Designing a minibinder for a Sel1 repeat protein

The target is a Sel1 repeat family protein from Saccharophagus degradans, or possibly one domain of it. Every structure here is a model of the binder with its target, and every outcome is a prediction drawn from such models, with nothing measured.

Target sequence: MYSIGLGYGFAGKHNLEKAYYILAAAEEVPAAYLALGNIYRESDMDQAIAWYVRFANTKSEGYGYGAYMLSGIYQKLEQPEKASYWLSVCIESSMGADCVK

Starting design, a 74-residue minibinder: QDFSSSSYSSSQLSRLKKLFDSEIERMASIAARLAAKGKMSESSIKRFAALLVFAGKLDEAAEEAEEEEEEEEN

Predicted complex (target, then binder):
Amino acid sequence: MYSIGLGYGFAGKHNLEKAYYILAAAEEVPAAYLALGNIYRESDMDQAIAWYVRFANTKSEGYGYGAYMLSGIYQKLEQPEKASYWLSVCIESSMGADCVK
Amino acid sequence: QDFSSSSYSSSQLSRLKKLFDSEIERMASIAARLAAKGKMSESSIKRFAALLVFAGKLDEAAEEAEEEEEEEEN
């Protein structure tokens, strides 16, 4: 289901792309959590946060990028304590110093 | 199962696509909230997946009909 979503994304069919990521997330595919965070960031920040938190909590490959996005979001929301927390999660990941940009 | 282009006009396919796109968006909103809470049932997953397969076939048929009309115009 996740790979089908990627295919529709490349085809520019973003309604189907999003829907297949939702199905992949229902099957607990971590890459779908990140993809949904990216999609909802443009339209529903509360949902984007929830998906990025779910992704970061998997500790799966690339989870630090979810924490990186959360740190940036909370900086924009002027919530520096949450931003610092998620920045520390990013720094502890394989991203390391790349988290500070 | 396949949307034979000879069975449906381009305008019928376009109208059908708009209705299905609206239904998909509505169900996606509900499904996203349920999936985020781990509450989406297996039967709901299967129903939504079947809808998406149908929508993908409809979308392909609509694109083919539009391409044929553009070629016939010039």

The binder lays two helices against a mostly helical surface. Along the first, Asp21 hydrogen-bonds to target Asn15, Glu25 forms a salt bridge with target Lys18, and Ala32, Ala35 and Ala36 rest on target Ile22, Ala26 and Trp51, respectively. Met40 in the loop and Ile45 in the second helix also meet target Ala26. Further on, Phe48 and Leu52 cover the patch around target Ala19 and Leu23, while Asp59 and Glu63 pair with target Lys13.

Each mutant is built on the best design so far and compared with it. All substitutions are in the binder.

1. What does Leu52→Tyr + Asp59→Gln do to the second helix, where Leu52 lies against target Ala19, Tyr20 and Leu23 and Asp59 pairs with target Lys13? Result: The pair is predicted to be severely damaging, and no reliable binding mode emerges. Tyrosine may be too bulky and glutamine gives up the charge, but the two effects cannot be separated.

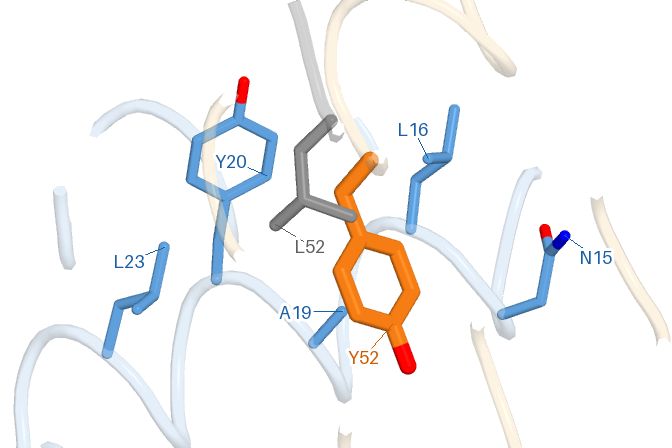
Leu52→Tyr, laid onto the earlier design's pose near target Ala19, Tyr20 and Leu23, with the old side chain gray, the new one orange and target residues blue. The close-ups each come from a single predicted structure, whose polar contacts are dashed; the text follows the consensus of the predictions, so the two can differ.

2. What follows from Gly56→Ala, at a second-helix position that only grazes target Tyr8 and Leu16? Result: Predicted affinity decreases sharply, and the binder's placement becomes uncertain. The glycine's faint contacts do not explain so large an effect in this design.

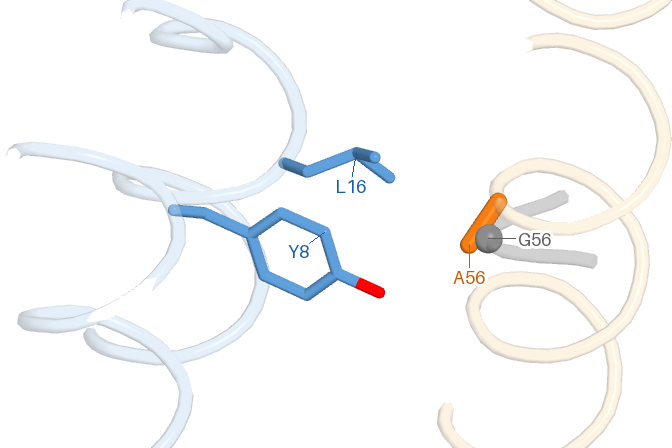
Gly56→Ala beside target Tyr8 and Leu16.

3. How does Ala35→Leu fare in the first helix, where the alanine touches target Ala26 and its backbone hydrogen-bonds to target Arg54? Result: It is predicted to be damaging. No dependable complex is modelled, so a poor fit of leucine's shape is only a guess.

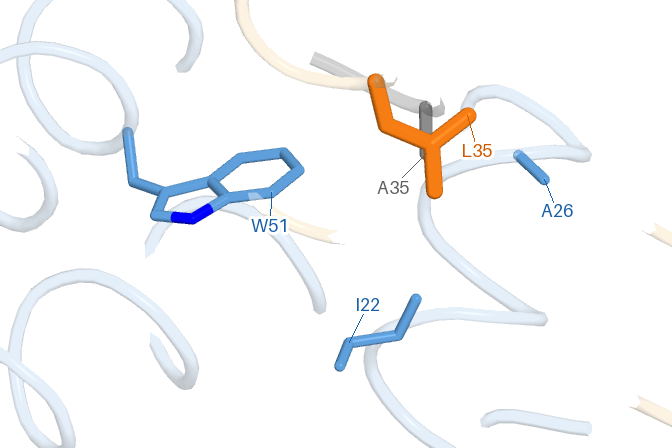
Ala35→Leu among target Ile22, Ala26 and Trp51.

4. What about Ser29→Glu + Ala35→Val, given that Ser29 has no lasting target contact and Ala35 meets target Ala26 and Arg54? Result: Predicted affinity increases, and both substitutions are carried forward. Glu29 forms a salt bridge with target Lys18 and both packs against and hydrogen-bonds to target Tyr40. Val35 covers target Ala25, Ala26 and Trp51, although the binder's Ala36 and Met40 lose their packing. Either the new charge pair or the broader hydrophobic contact could account for the gain.

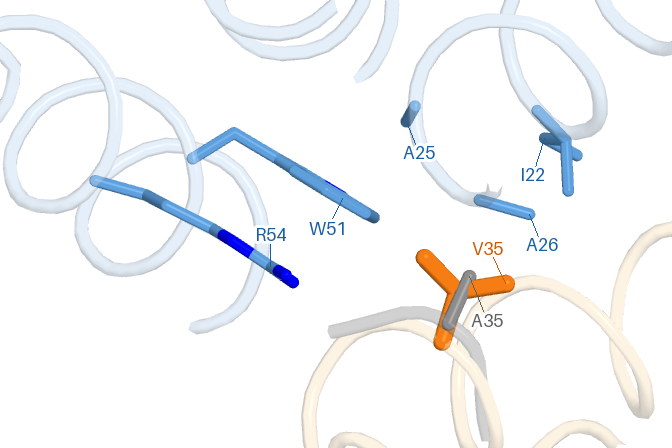
Ala35→Val with target Ile22, Ala25, Ala26, Trp51 and Arg54.

5. How does the patch of target Ala19, Tyr20 and Leu23 respond when the residue covering it changes, in Leu52→Val? Result: The substitution is predicted to be advantageous and is kept. Valine retains all of those partners, while the binder's Ala32, Ala36 and Phe48 pick up target Tyr40, Trp51 and Ile22, respectively. The shorter side chain probably lets both helices settle more closely.

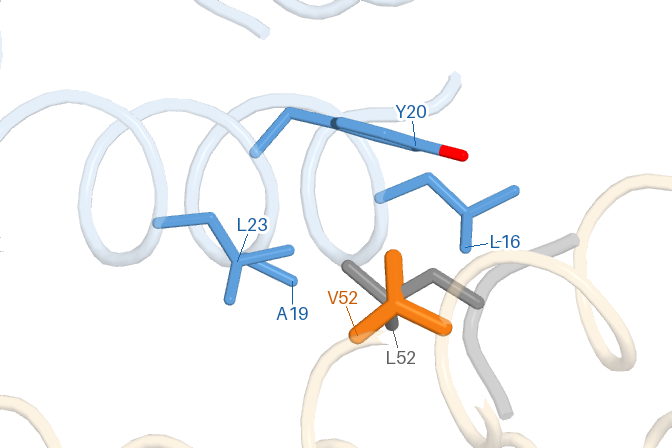
Leu52→Val facing target Leu16, Ala19, Tyr20 and Leu23.

6. What is the effect of Ala28→Pro + Val35→Ala, when Ala28 brushes target Ile22 and Tyr40 and Val35 sits on target Ala25, Ala26 and Trp51? Result: Predicted affinity decreases steeply, leaving no trustworthy pose. Proline may distort the first helix and alanine offers less surface, so either could be responsible.

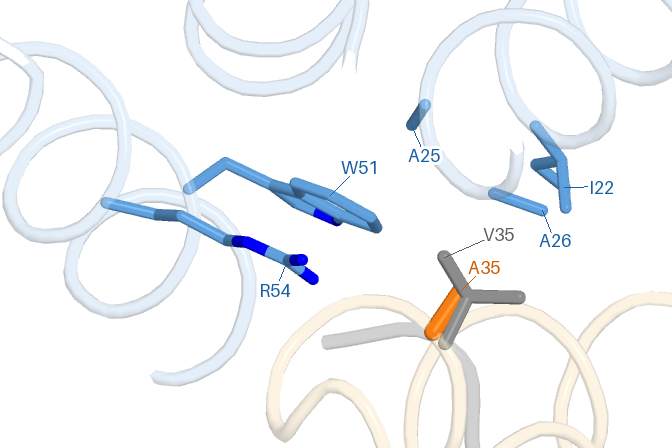
Val35→Ala with target Ile22, Ala25, Ala26, Trp51 and Arg54.

7. What happens with Val35→Ala + Gly56→Ala, which alters the contact with target Ala25, Ala26 and Trp51 and the light touch on target Tyr8 and Leu16? Result: This mutant is predicted to be severely damaging. Ala35 keeps target Trp51 but no longer reaches the two alanines, and Ala56 makes only glancing contacts. Lost packing is a plausible cause, though it is not isolated here.

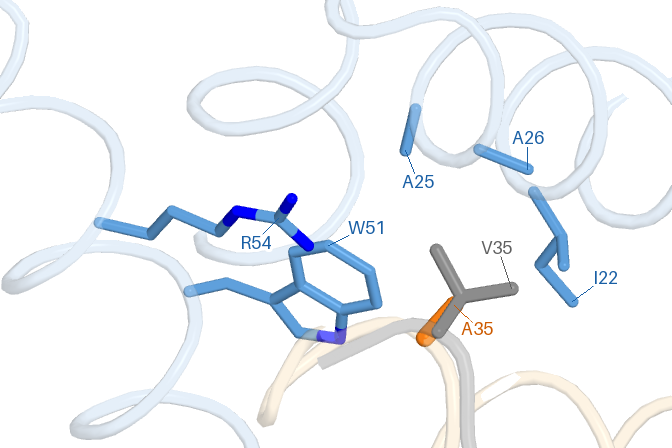
Val35→Ala near target Ala25, Ala26, Trp51 and Arg54.

8. How do the larger side chains of Ala28→Val + Val35→Trp fare, replacing one that skims target Ile22 and Tyr40 and one that covers target Ala25, Ala26 and Trp51? Result: There is a large decrease in predicted affinity. Trp35 keeps the valine's partners and Val28 meets target Lys18 and Ala19. However, the binder's Asp21 loses its hydrogen bond to target Asn15, and Glu25 its salt bridge to target Lys18. The added bulk may shift the first helix out of position.

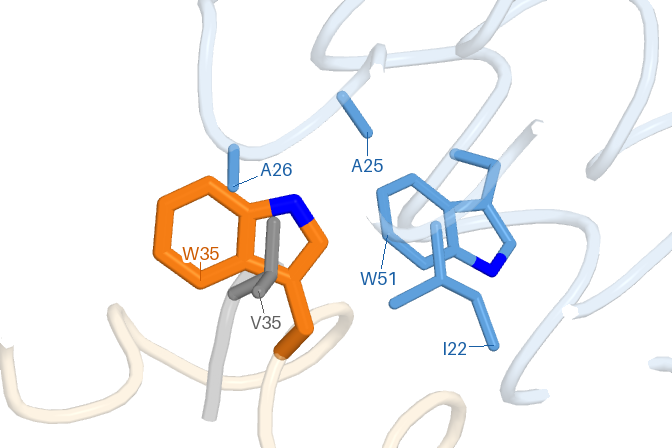
Val35→Trp against target Ile22, Ala25, Ala26 and Trp51.

9. What does Val35→Ala do alone, at its site on target Ala25, Ala26 and Trp51? Result: Predicted affinity decreases greatly. Packing on both target alanines disappears, as does the backbone hydrogen bond from the binder's Ala36 to target Arg54. Valine's branched side chain appears to fill a space that alanine cannot, and its removal could be enough to explain mutants 6 and 7.

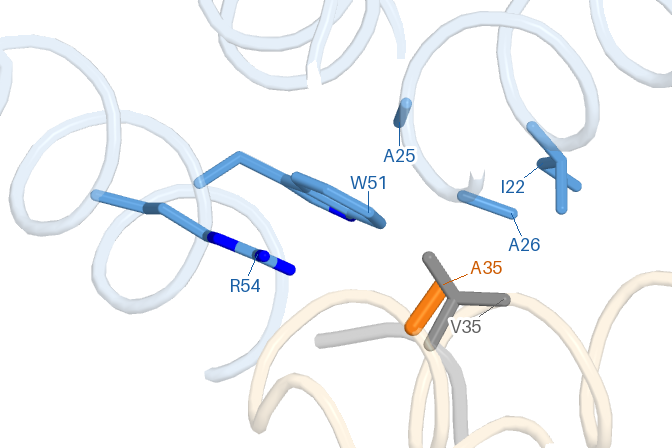
Val35→Ala beside target Ile22, Ala25, Ala26, Trp51 and Arg54.

10. Where does Ala36→Trp + Phe48→Ile lead, with Ala36 meeting target Trp51 and Arg54 and Phe48 spanning target Ala19, Ile22 and Leu23? Result: The combination is predicted to be highly damaging, and the binder cannot be placed with confidence. Tryptophan may crowd the end of the first helix, or isoleucine may cover too little of the hydrophobic patch.

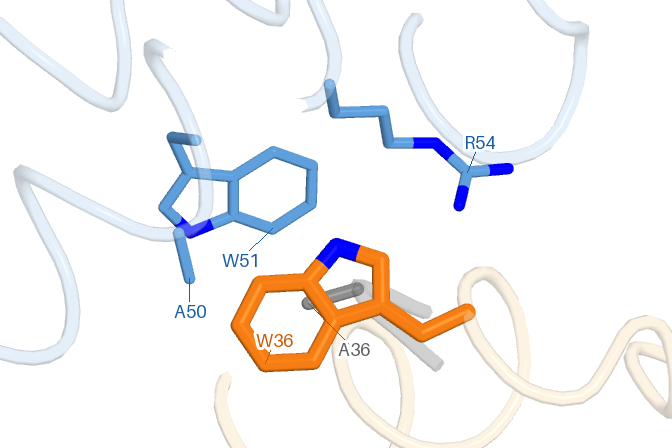
Ala36→Trp next to target Ala50, Trp51 and Arg54.

11. What comes of Ala31→Val + Ala32→Tyr, where Ala31 only just reaches target Ile22 and Ala32 rests on target Ile22 and Tyr40? Result: Predicted affinity decreases heavily, with no convincing bound structure. This face of the helix may lie too close to the target for the added volume, though neither substitution is tested alone.

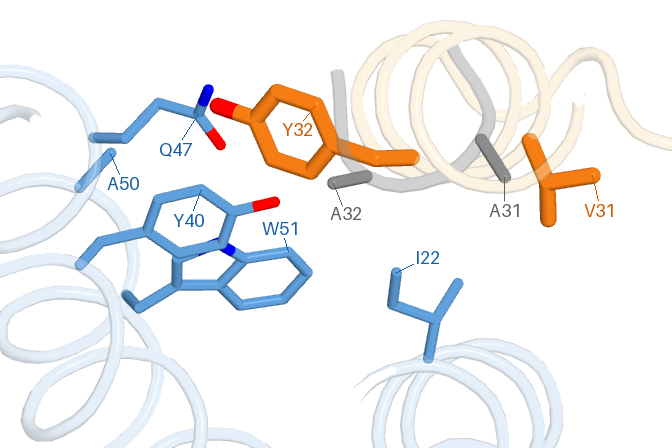
Ala31→Val + Ala32→Tyr among target Ile22, Tyr40, Gln47, Ala50 and Trp51.

12. How does Glu23→Phe + Val35→Ala compare, given that Glu23 has no consistent target partner and Val35 contacts target Ala25, Ala26 and Trp51? Result: It is predicted to be damaging. Phe23 finds no partner either, and Ala35 packs only on target Ala26. The loss is smaller than with Val35→Ala alone, for reasons the contacts do not reveal.

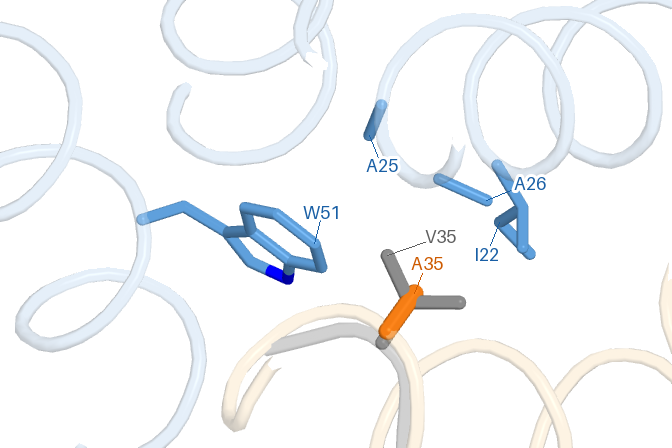
Val35→Ala with target Ile22, Ala25, Ala26 and Trp51.

13. What does the charge reversal Glu29→Lys do, where the glutamate engages target Lys18 and Tyr40? Result: Predicted affinity decreases. Lys29 holds no steady contact with the target, so the salt bridge, hydrogen bond and packing all go. A negative charge seems to suit the spot beside target Lys18.

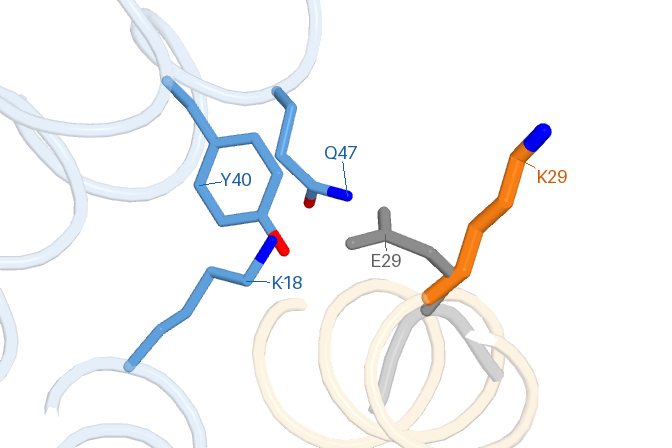
Glu29→Lys near target Lys18, Tyr40 and Gln47.

14. And Glu29→Asp + Ala36→Thr, which changes the partner of target Lys18 and Tyr40 along with the residue meeting target Trp51 and Arg54? Result: The pair is predicted to be damaging. Asp29 preserves the glutamate's interactions. Thr36 stays on target Trp51 but lacks the backbone hydrogen bond to target Arg54, and the binder's Asp59 comes off target Leu16. This casts suspicion on the threonine without clearing the shorter acid.

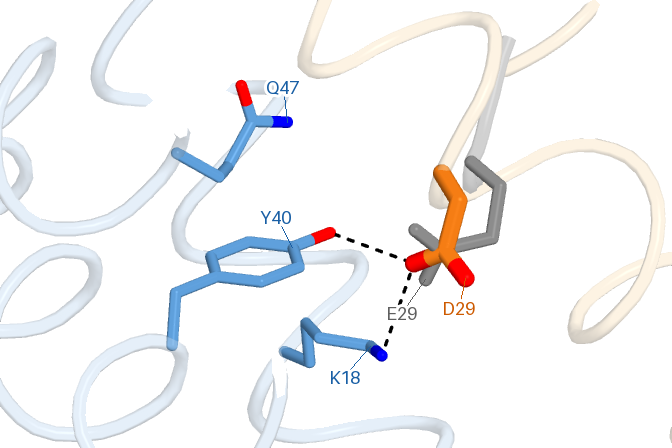
Glu29→Asp near target Lys18, Tyr40 and Gln47.

15. What is the outcome of Ala28→Ser + Ala32→Ser, with Ala28 lightly touching target Ile22 and Tyr40 and Ala32 packed against them? Result: Predicted affinity increases, and both serines are carried forward. Ser32 keeps the packing and adds hydrogen bonds to target Tyr40, Gln47 and Trp51, while Ser28 makes only faint contacts. A small hydroxyl reaching these polar groups is the likelier explanation, although the two changes are not separated.

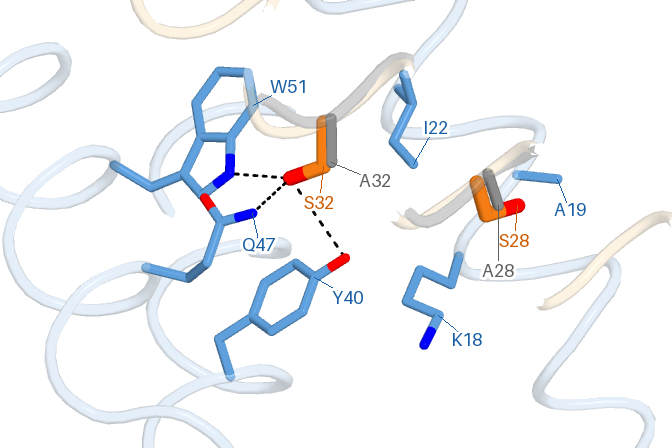
Ala28→Ser + Ala32→Ser with target Lys18, Ala19, Ile22, Tyr40, Gln47 and Trp51.

16. How does Ser11→Glu + Gly56→Ala behave, when Ser11 makes no regular target contact and Gly56 skims target Tyr8 and Leu16? Result: The mutant is predicted to be tolerated, with about the same affinity, and is not adopted. Glu11 has no target partner, and Ala56 now rests on target Tyr20. The contrast with mutant 2 suggests that the cost of Ala56 depends on the rest of the binder.

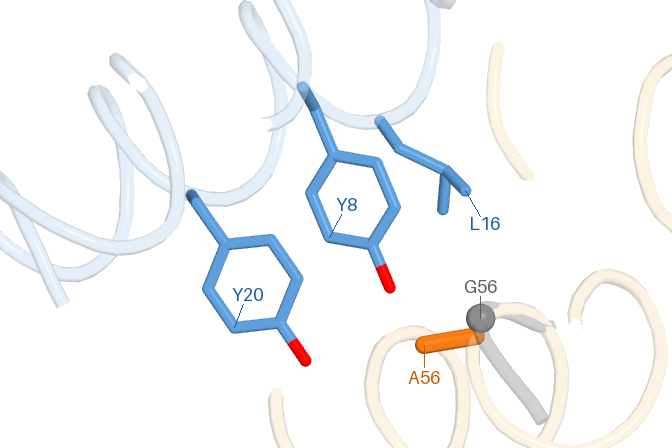
Gly56→Ala with target Tyr8, Leu16 and Tyr20.

17. What does Val53→Asp do at a second-helix position in marginal contact with target Tyr20? Result: Predicted affinity is essentially unchanged, and the valine stays. Aspartate touches the tyrosine just as lightly, so this position probably lies at the rim, where a charge can remain in water.

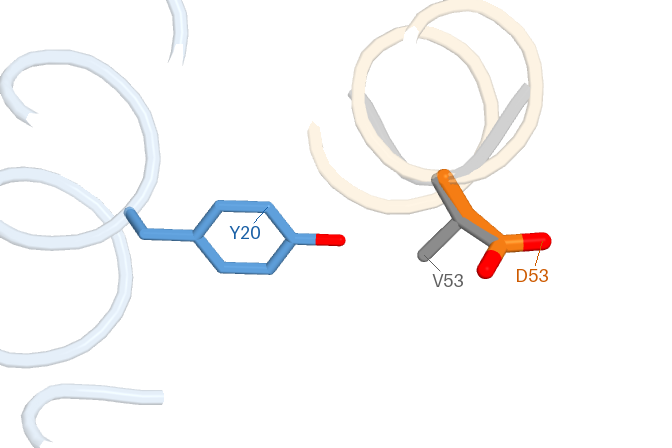
Val53→Asp beside target Tyr20.

18. What happens with Ala31→Pro, in the first helix and just within reach of target Ile22? Result: The substitution is predicted to be damaging. Proline keeps that slight contact and the binder's Asp21 gains contacts with target Asn15, but Glu25 loses target Lys18 and Glu29 loses target Tyr40. The binder's Lys17 also comes near the like-charged target Lys13. Proline probably bends the helix and misaligns its polar side chains.

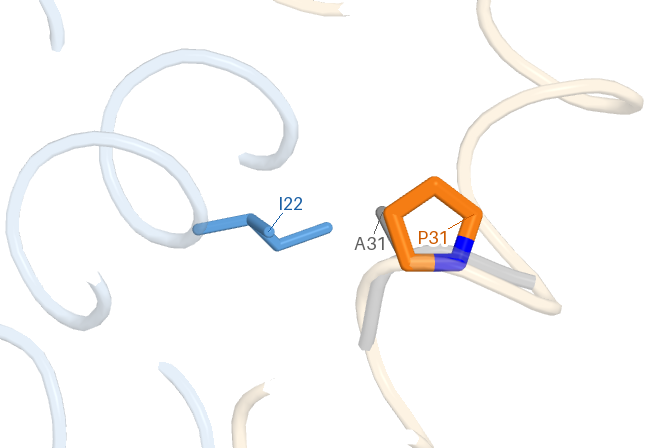
Ala31→Pro beside target Ile22.

The best design overall is mutant 15, which carries Ala28→Ser + Ser29→Glu + Ala32→Ser + Ala35→Val + Leu52→Val. Its predicted affinity is far higher than that of the start, and its interface is modelled with confidence.

Final design: QDFSSSSYSSSQLSRLKKLFDSEIERMSEIASRLVAKGKMSESSIKRFAALVVFAGKLDEAAEEAEEEEEEEEN

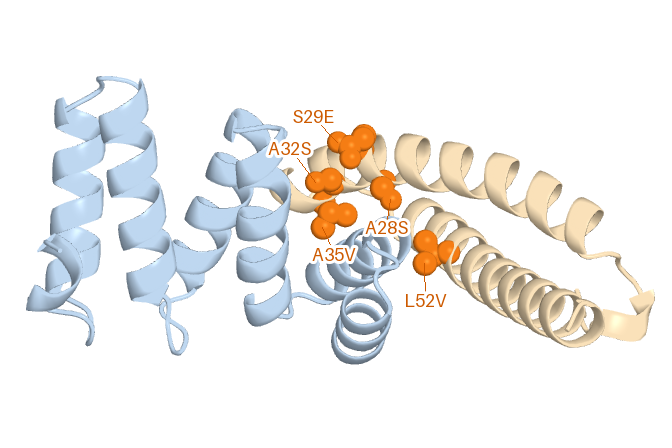
The whole final complex, with the target pale blue, the binder pale orange and the side chains that differ from the start as orange spheres.

What does this target want from a binder? The predictions favor compact hydrophobic side chains at two sites: Val35 on target Ala25, Ala26 and Trp51, and Val52 on target Ala19, Tyr20 and Leu23. Phe48, Ile45 and Ala49 complete that surface. They also favor an acid at position 29 for target Lys18 and Tyr40, and small residues at 28, 32 and 36, with Ser32 hydrogen-bonding to target Tyr40, Gln47 and Trp51.

Around this core, the modelled interface pairs the binder's Asp21 with target Asn15, Glu25 with target Lys18, Arg33 with target Asp44, and Asp59 and Glu63 with target Lys13, although none of these is tested alone. Position 53 accepts a charge, while alanine at 56 is risky and depends on context. The predictions argue against alanine or leucine at 35, lysine at 29 and proline in the contacting stretch of the first helix. Large aromatics at 32, 35, 36 or 52 also look best avoided, though each is seen only alongside another substitution.